A tryptophan on a beta strand, with hydrophobic side chains and arginines for neighbors, is the landmark of this site on the type II transport protein GspH from Chromatocurvus halotolerans. Facing it is a three-helix minibinder of 63 residues. Every structure and outcome here is computed, and none is measured.

Target: MTQRGSEAVKRGAPVTVCPSENDTECGGVWTDGWITIIDDTSGVLRVWRAPAAGAAVNQTGTANSAIRFGALGQRVSADTRLDIEVAGCRGNRARRLDVGPAGRISVQRVACTVET

Starting binder: MEEELNEFKKLIDETKNPKAKAQAFHALLGIEVSIEIKESPKELKELKKELKSIIKYYKKEMN

In silico complex, binder last:
């Protein structure tokens, strides 16, 4: 179990995007704002402040859970999607952010959940 | 802003760097939320400037 140390050293640390209420650690809901942190140092690379009220961010699987990228850019967190919509959403105006297992990030328009 | 957003999405597909991937997702989430809540023209203008800054940073991190 000890012979794998040199490969781990050459790989970058995983990097996490998560909700944050305080801009320093994961917690809360996506609409509280979010941060990007380097897992091995807990260093904060970026902060996105809480957006103005009105949007819902709905996550499949475990709500408000972190999305984590491993050393090769692969998604190492659970399979998940974030759907974004607002009141008055019609047709295919909702947005879905998806991260595939290889780390491919995509955005697509999807049907609103609250239309007729 | 559509041109900048399309350029950003193309750059996202080209990288394997986890710092770049995470920051790309981070920024994309914020941009898409901002578009959906239809923030004021002033706020959208500032978001476009931020996107250009993020694209520049992202290009450095890809190397």
């Amino acid at each position: 179990m000890t012979q794998r140390g040199s490969e781990a050293v050459k790989r970058g640390a995983p990097v996490t995007v998560c909700p944050s209420e305080n801009d320093t650690e994961c917690g809360g809901v996506w609409t509280d704002g979010w941060i990007t942190i380097i897992d091995d140092t807990s260093g904060v690379l970026r902060v996105w402040r809480a957006p103005a009220a009105g949007a819902a961010v709905n996550q499949t699987g475990t709500a408000n859970s972190a999305i984590r990228f491993g050393a090769l850019g692969q998604r190492v967190s659970a399979d998940t999607r974030l759907d974004i919509e607002v009141a008055g959403c019609r047709g295919n105006r909702a947005r879905r952010l998806d991260v595939g297992p290889a780390g491919r990030i995509s955005v697509q328009r999807v049907a609103c959940t609250v239309e007729t | 802003m559509e041109e900048e957003l399309n350029e950003f999405k193309k750059l996202i597909d080209e990288t394997k760097n986890p710092k770049a991937k995470a920051q790309a997702f981070h920024a994309l989430l914020g941009i898409e939320v901002s578009i959906e809540i239809k923030e004021s023209p002033k706020e959208l203008k500032e978001l476009k400037k931020e996107l250009k800054s993020i694209i520049k940073y992202y290009k450095k991190e890809m190397n």

That tryptophan is target W34, and the binder's helix 2 lies against it. Each round mutates the reference, meaning the best binder so far. Residues belong to the binder unless marked as the target's.

Problem: Loop residue K16 makes a backbone hydrogen bond with target G73. On helix 2, A22 touches target V15 and F69, and E36 forms a salt bridge with target R95. How do K16E, A22S and E36D alter the interaction?

Solution: The predicted interaction is diminished, and the start remains the reference. The binder cannot be placed reliably, so contacts offer no explanation.

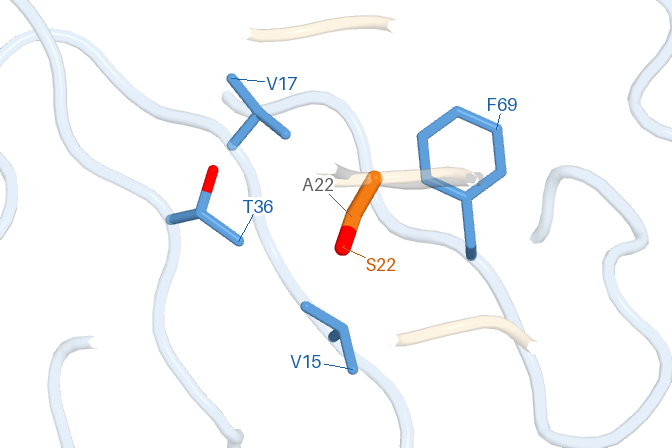
A22S with target V15, V17, T36 and F69, showing the old side chain in gray, the new in orange and the target in blue. In every panel, a dashed line is a polar contact in that particular model; the text goes by what most predictions agree on, which may be fewer bonds.

Problem: At two of those same positions, in what direction would K16R and A22V move binding?

Solution: Downward, by prediction. R16 only grazes target G73, while V22 reaches further, to target T16, V17 and T36. Nearby F25 loses target F69, suggesting that the added bulk displaces the helix, though either mutation could be responsible.

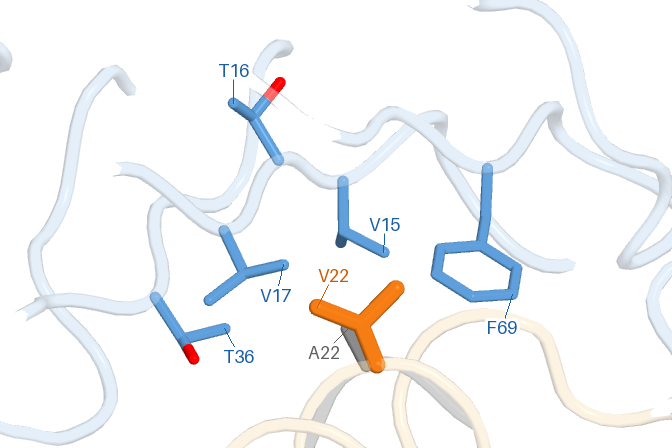
A22V with target V15, T16, V17, T36 and F69.

Problem: K9, on helix 1, just brushes target V107. Does K9E retain, exceed or fall short of the reference's binding?

Solution: It roughly retains the predicted binding and is not adopted. E9 is equally peripheral, which probably explains why reversing the charge matters little.

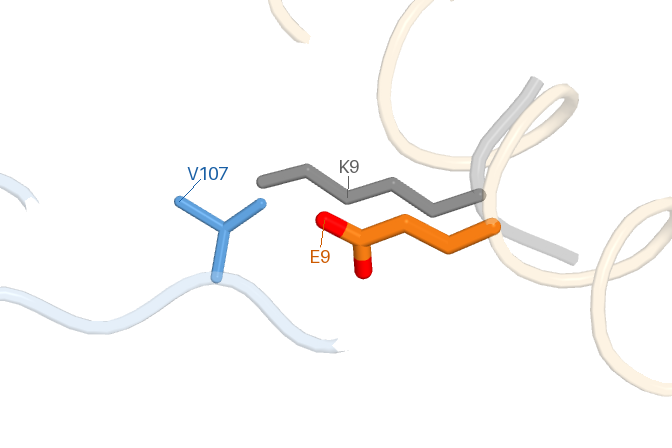
K9E with target V107.

Problem: On helix 2, K19 touches target I38 and L45, F25 fills a pocket including target V17, I67, F69 and V99, and L28 meets target V107. What do K19Q, F25A and L28V do to the interaction?

Solution: They weaken the modelled interaction. Q19 touches target V15 and L45, V28 shifts to target L97, and A25 keeps only target F69. Emptying a hydrophobic pocket is the likeliest cost, although it is not tested alone.

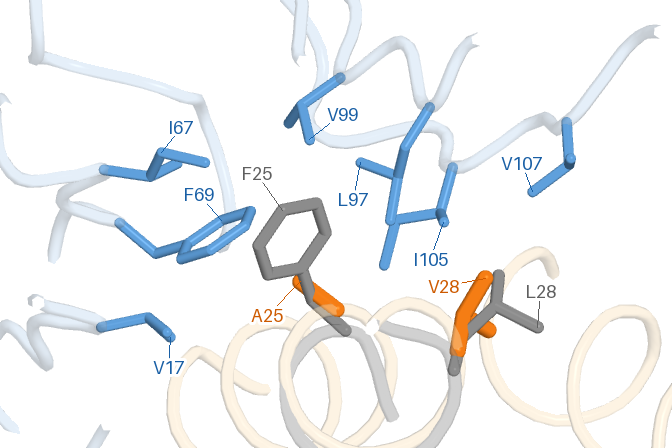
F25A and L28V with target V17, I67, F69, L97, V99 and V107.

Problem: D13 on helix 1 pairs with target R104. On helix 2, P18 rests against target F69 through A71, and Q23 hydrogen-bonds to target R46. Which way, if any, do D13E, P18V and Q23L move binding?

Solution: Predicted binding stays about level, and the reference stands. E13 keeps the salt bridge, V18 adds target V15 and G73, and L23 lies against target T36 and R46. New packing may offset lost hydrogen bonds.

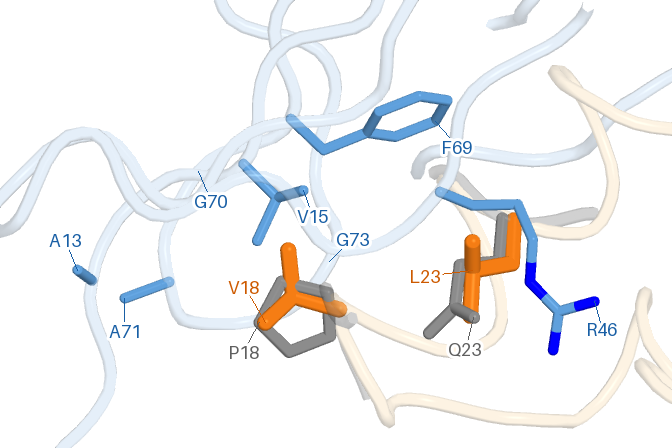
P18V and Q23L with target V15, R46, F69, A71 and G73.

Problem: At the end of helix 2, E36 touches target I84 and pairs with target R95, while I37 touches target A52 and A55. How does a variant with E36I and I37Q compare with the reference?

Solution: It exceeds the reference in predicted binding and replaces it. I36 trades the salt bridge for broader packing on target I84, E85, V86 and R95, plus a backbone hydrogen bond to target R93. Q37 bonds to the backbone of target A52. The pair plausibly matches hydrophobic to hydrophobic and polar to polar.

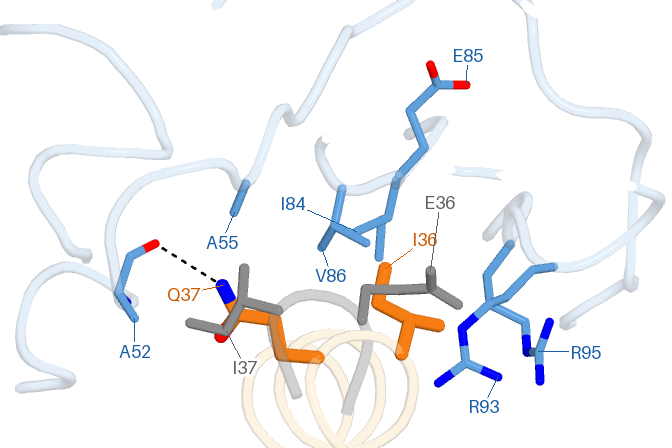
E36I and I37Q with target A52, I84, V86, R93 and R95.

Problem: D13 now bonds to the backbone of target I105, A22 faces target V15 and F69, and I36 covers target I84 and V86. How do D13N, A22Q and I36N alter the interaction?

Solution: The computed interaction is greatly diminished, with no trustworthy placement of the binder. Crowding at 22 and lost hydrophobic packing at 36 are reasonable guesses, without contacts to confirm them.

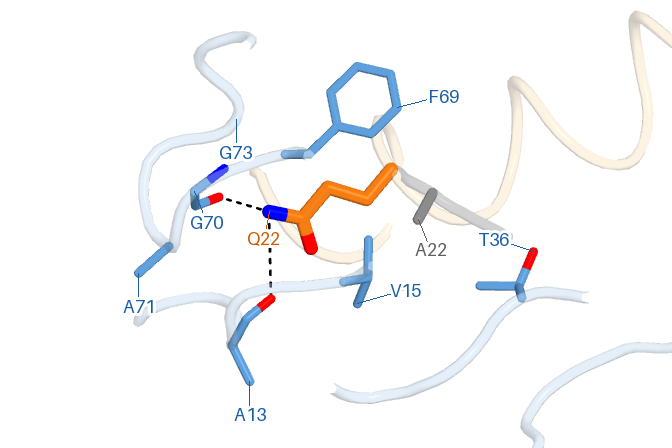
A22Q with target V15, T36, F69 and A71.

Problem: A24, on helix 2, has no lasting contact with the target. In what direction would A24G move binding?

Solution: Upward in the prediction, making this the new reference. G24 makes no lasting contact either, but K19, F25 and L28 regain target I38, L82 and V107, respectively. Glycine usually destabilizes helices. Here it may let the helix settle differently, though the contacts do not show how.

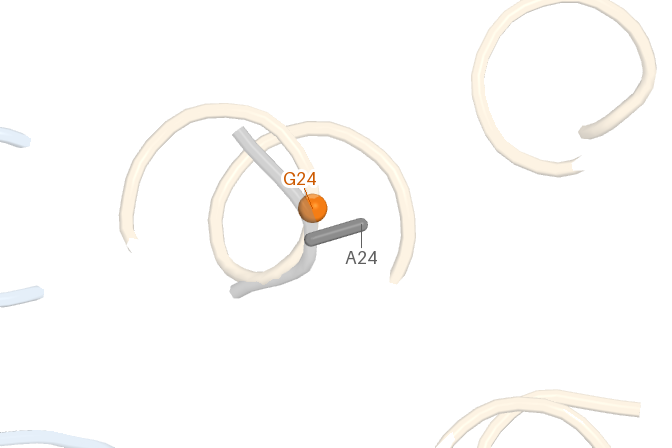
A24G, with no target residue near enough to draw.

Problem: A27, on helix 2, skims target W48. Does A27S retain, exceed or fall short of the reference's binding?

Solution: It retains about the same predicted binding and is set aside. S27 only skims target R46 and W48, so either small side chain seems to fit.

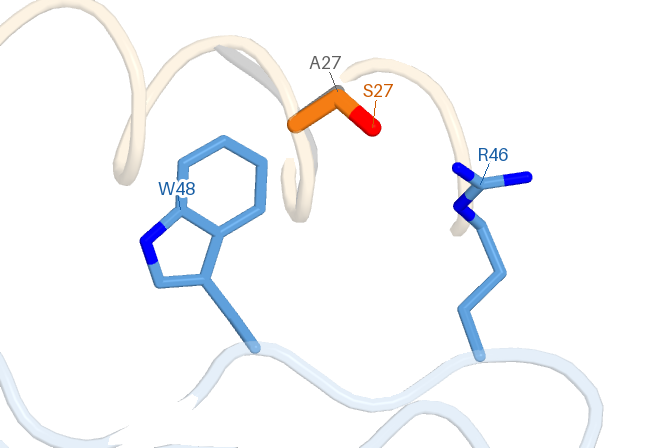
A27S with target R46 and W48.

Problem: K9 now rests on target V107, and I36 on target I84, E85, V86 and R95. What do K9M and I36Y do to the interaction?

Solution: The predicted interaction weakens. M9 keeps target V107, while Y36 exchanges packing on target E85 and R95 for target R93 and A94, bonding to their backbones. The ring may fit less well than compact isoleucine, but M9 could contribute.

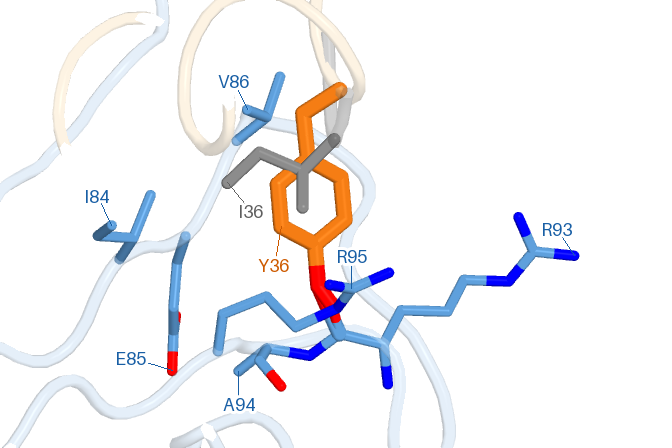
I36Y with target I84, V86, R93, A94 and R95.

Problem: K9 touches target V107, K16 bonds to target G73, and L29, midway along helix 2, nestles among target W30, W34, L82 and L97. Which way do K9I, K16F and L29V move binding?

Solution: Downward, as modelled. I9 and F16 preserve the old contacts, but V29 loses target W30 and L82. Valine is probably too short for this hollow, though the mutations are not separated.

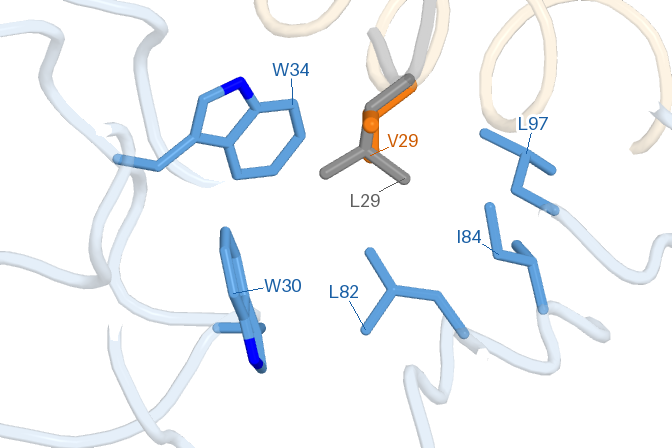
L29V with target W30, W34, L82, I84 and L97.

Problem: F25 occupies the pocket by target F69, L29 the hollow by target W34, and I36 the patch around target I84. How does a variant with F25W, L29I and I36P compare with the reference?

Solution: Its predicted binding falls far short. W25 stays in the pocket but loses target L82, I29 loses target W30, and P36 holds only target V86. Proline may distort the helix, and tryptophan may strain the pocket.

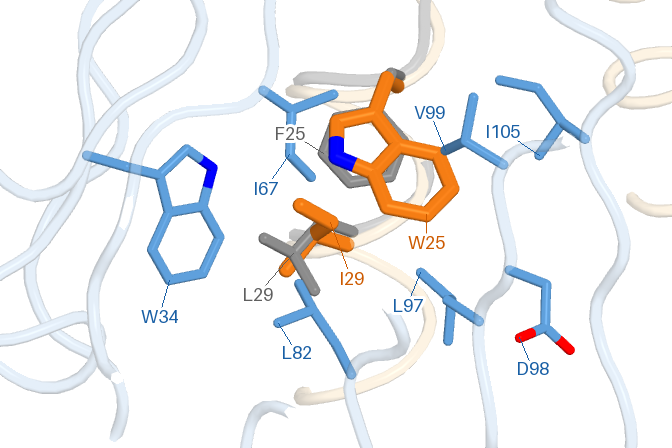
F25W and L29I with target W34, I67, L82, L97 and V99.

Problem: K16 bonds to target G73. On helix 2, K21 hydrogen-bonds to target G103, and H26 to target W34, T36 and W48. How do K16D, K21I and H26F alter the interaction?

Solution: The modelled interaction is diminished. D16 keeps its backbone bond, I21 loses target G103, and F26 packs much like histidine but without the bonds to target T36 and W48. Covering polar groups without partnering them could be the cost.

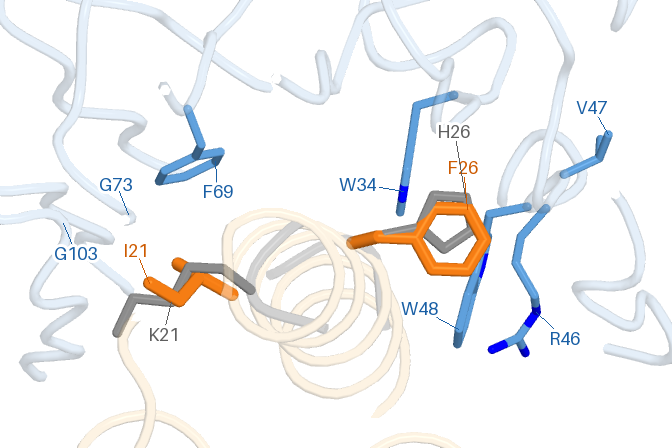
H26F and K21I with target W34, R46, W48, F69 and G103.

Problem: K21 and H26 hold those same bonds, and loop residue K38 bonds through its backbone to target R93. In what direction would K21Y, H26W and K38W move binding?

Solution: Sharply downward, by prediction. Y21 and W26 still touch the target, but hydrogen bonds to target G103, T36 and W48 vanish, and W38 has no stable contact. Large rings seem poor replacements for this polar network.

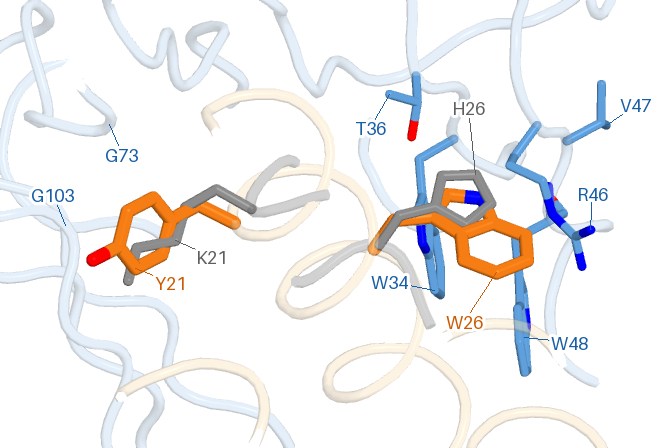
H26W and K21Y with target W34, T36, W48, G73 and G103.

Problem: D13 contacts target R104 and I105, Q23 hydrogen-bonds to target R46, and H26 sits among target W34, T36 and W48. Does a variant with D13N, Q23D and H26N retain, exceed or fall short of the reference's binding?

Solution: It exceeds it in the prediction and becomes the reference. N13 keeps the old contacts, D23 forms a salt bridge with target R46, and N26 hydrogen-bonds to target W34, T36 and the backbone of R46. Charge pairing and a compact amide probably suit this polar patch, but their contributions cannot be separated.

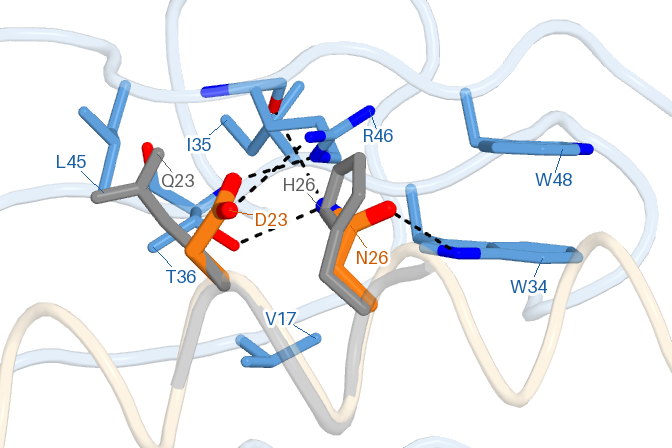
H26N and Q23D with target W34, T36, L45, R46 and W48.

Problem: Along helix 2, L28 touches target V107, G30 grazes target W34 and W48, and Q37 bonds to target A52. What do L28M, G30M and Q37M do to the interaction?

Solution: They greatly weaken the predicted interaction. M28 adds target L97, M30 presses on target W34, and M37 lies against target G54, A55 and V86 without the hydrogen bond. N26 and A27 lose target R46, hinting that bulk at 30 disturbs the polar patch.

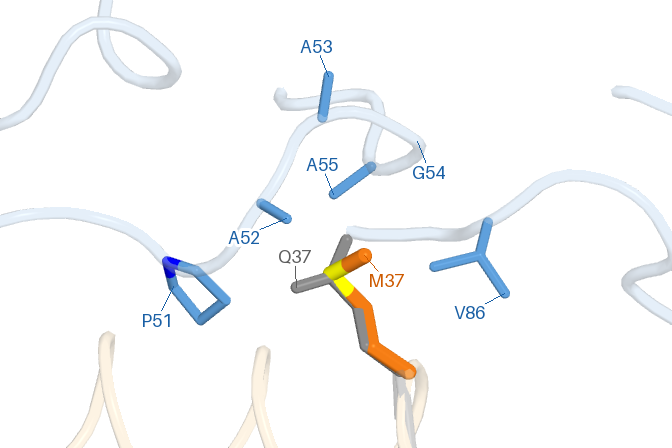
Q37M with target A52, G54, A55 and V86.

Problem: K21 touches target F69 and bonds to target G103, while L29 meets target W30, W34, L82 and L97. Which way, if any, do K21I and L29I move binding?

Solution: Predicted binding stays about level, so the reference stands. I21 touches target F69 and G73, and I29 loses only target W30. Both appear tolerable, which points to their companion mutations in the earlier losses.

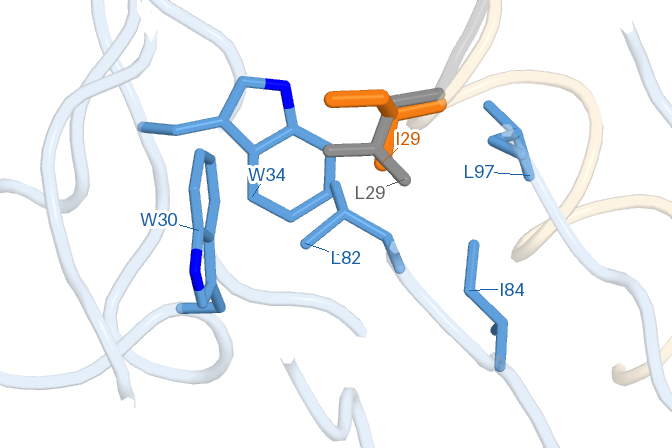
L29I with target W30, W34, L82, I84 and L97.

The best design overall carries D13N, Q23D, A24G, H26N, E36I and I37Q, and is predicted to bind far better than the start, with a confidently modelled interface.

Final binder: MEEELNEFKKLINETKNPKAKADGFNALLGIEVSIIQKESPKELKELKKELKSIIKYYKKEMN

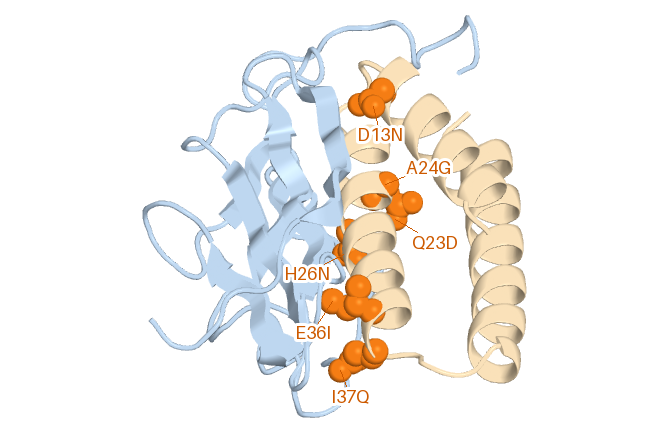
The final complex, with the target pale blue, the binder pale orange and side chains changed from the start as orange spheres.

Against this target, the predictions favor a helix with well-sized hydrophobic anchors: phenylalanine at 25 in the pocket by target F69, leucine or isoleucine at 29 against target W34, and isoleucine at 36 over target I84 and V86. They pair these with polar partners: aspartate at 23 for target R46, asparagine at 26 for target W34 and T36, and glutamine at 37 for the backbone of target A52. Glycine is favored at 24, while 9 and 27 allow some variation.

The predictions disfavor designs that enlarge 22 or 30, shrink 25 or 29, put phenylalanine or tryptophan at 26, or place a short polar residue, tyrosine or proline at 36. Each of those warnings is inferred from mutations made in combination.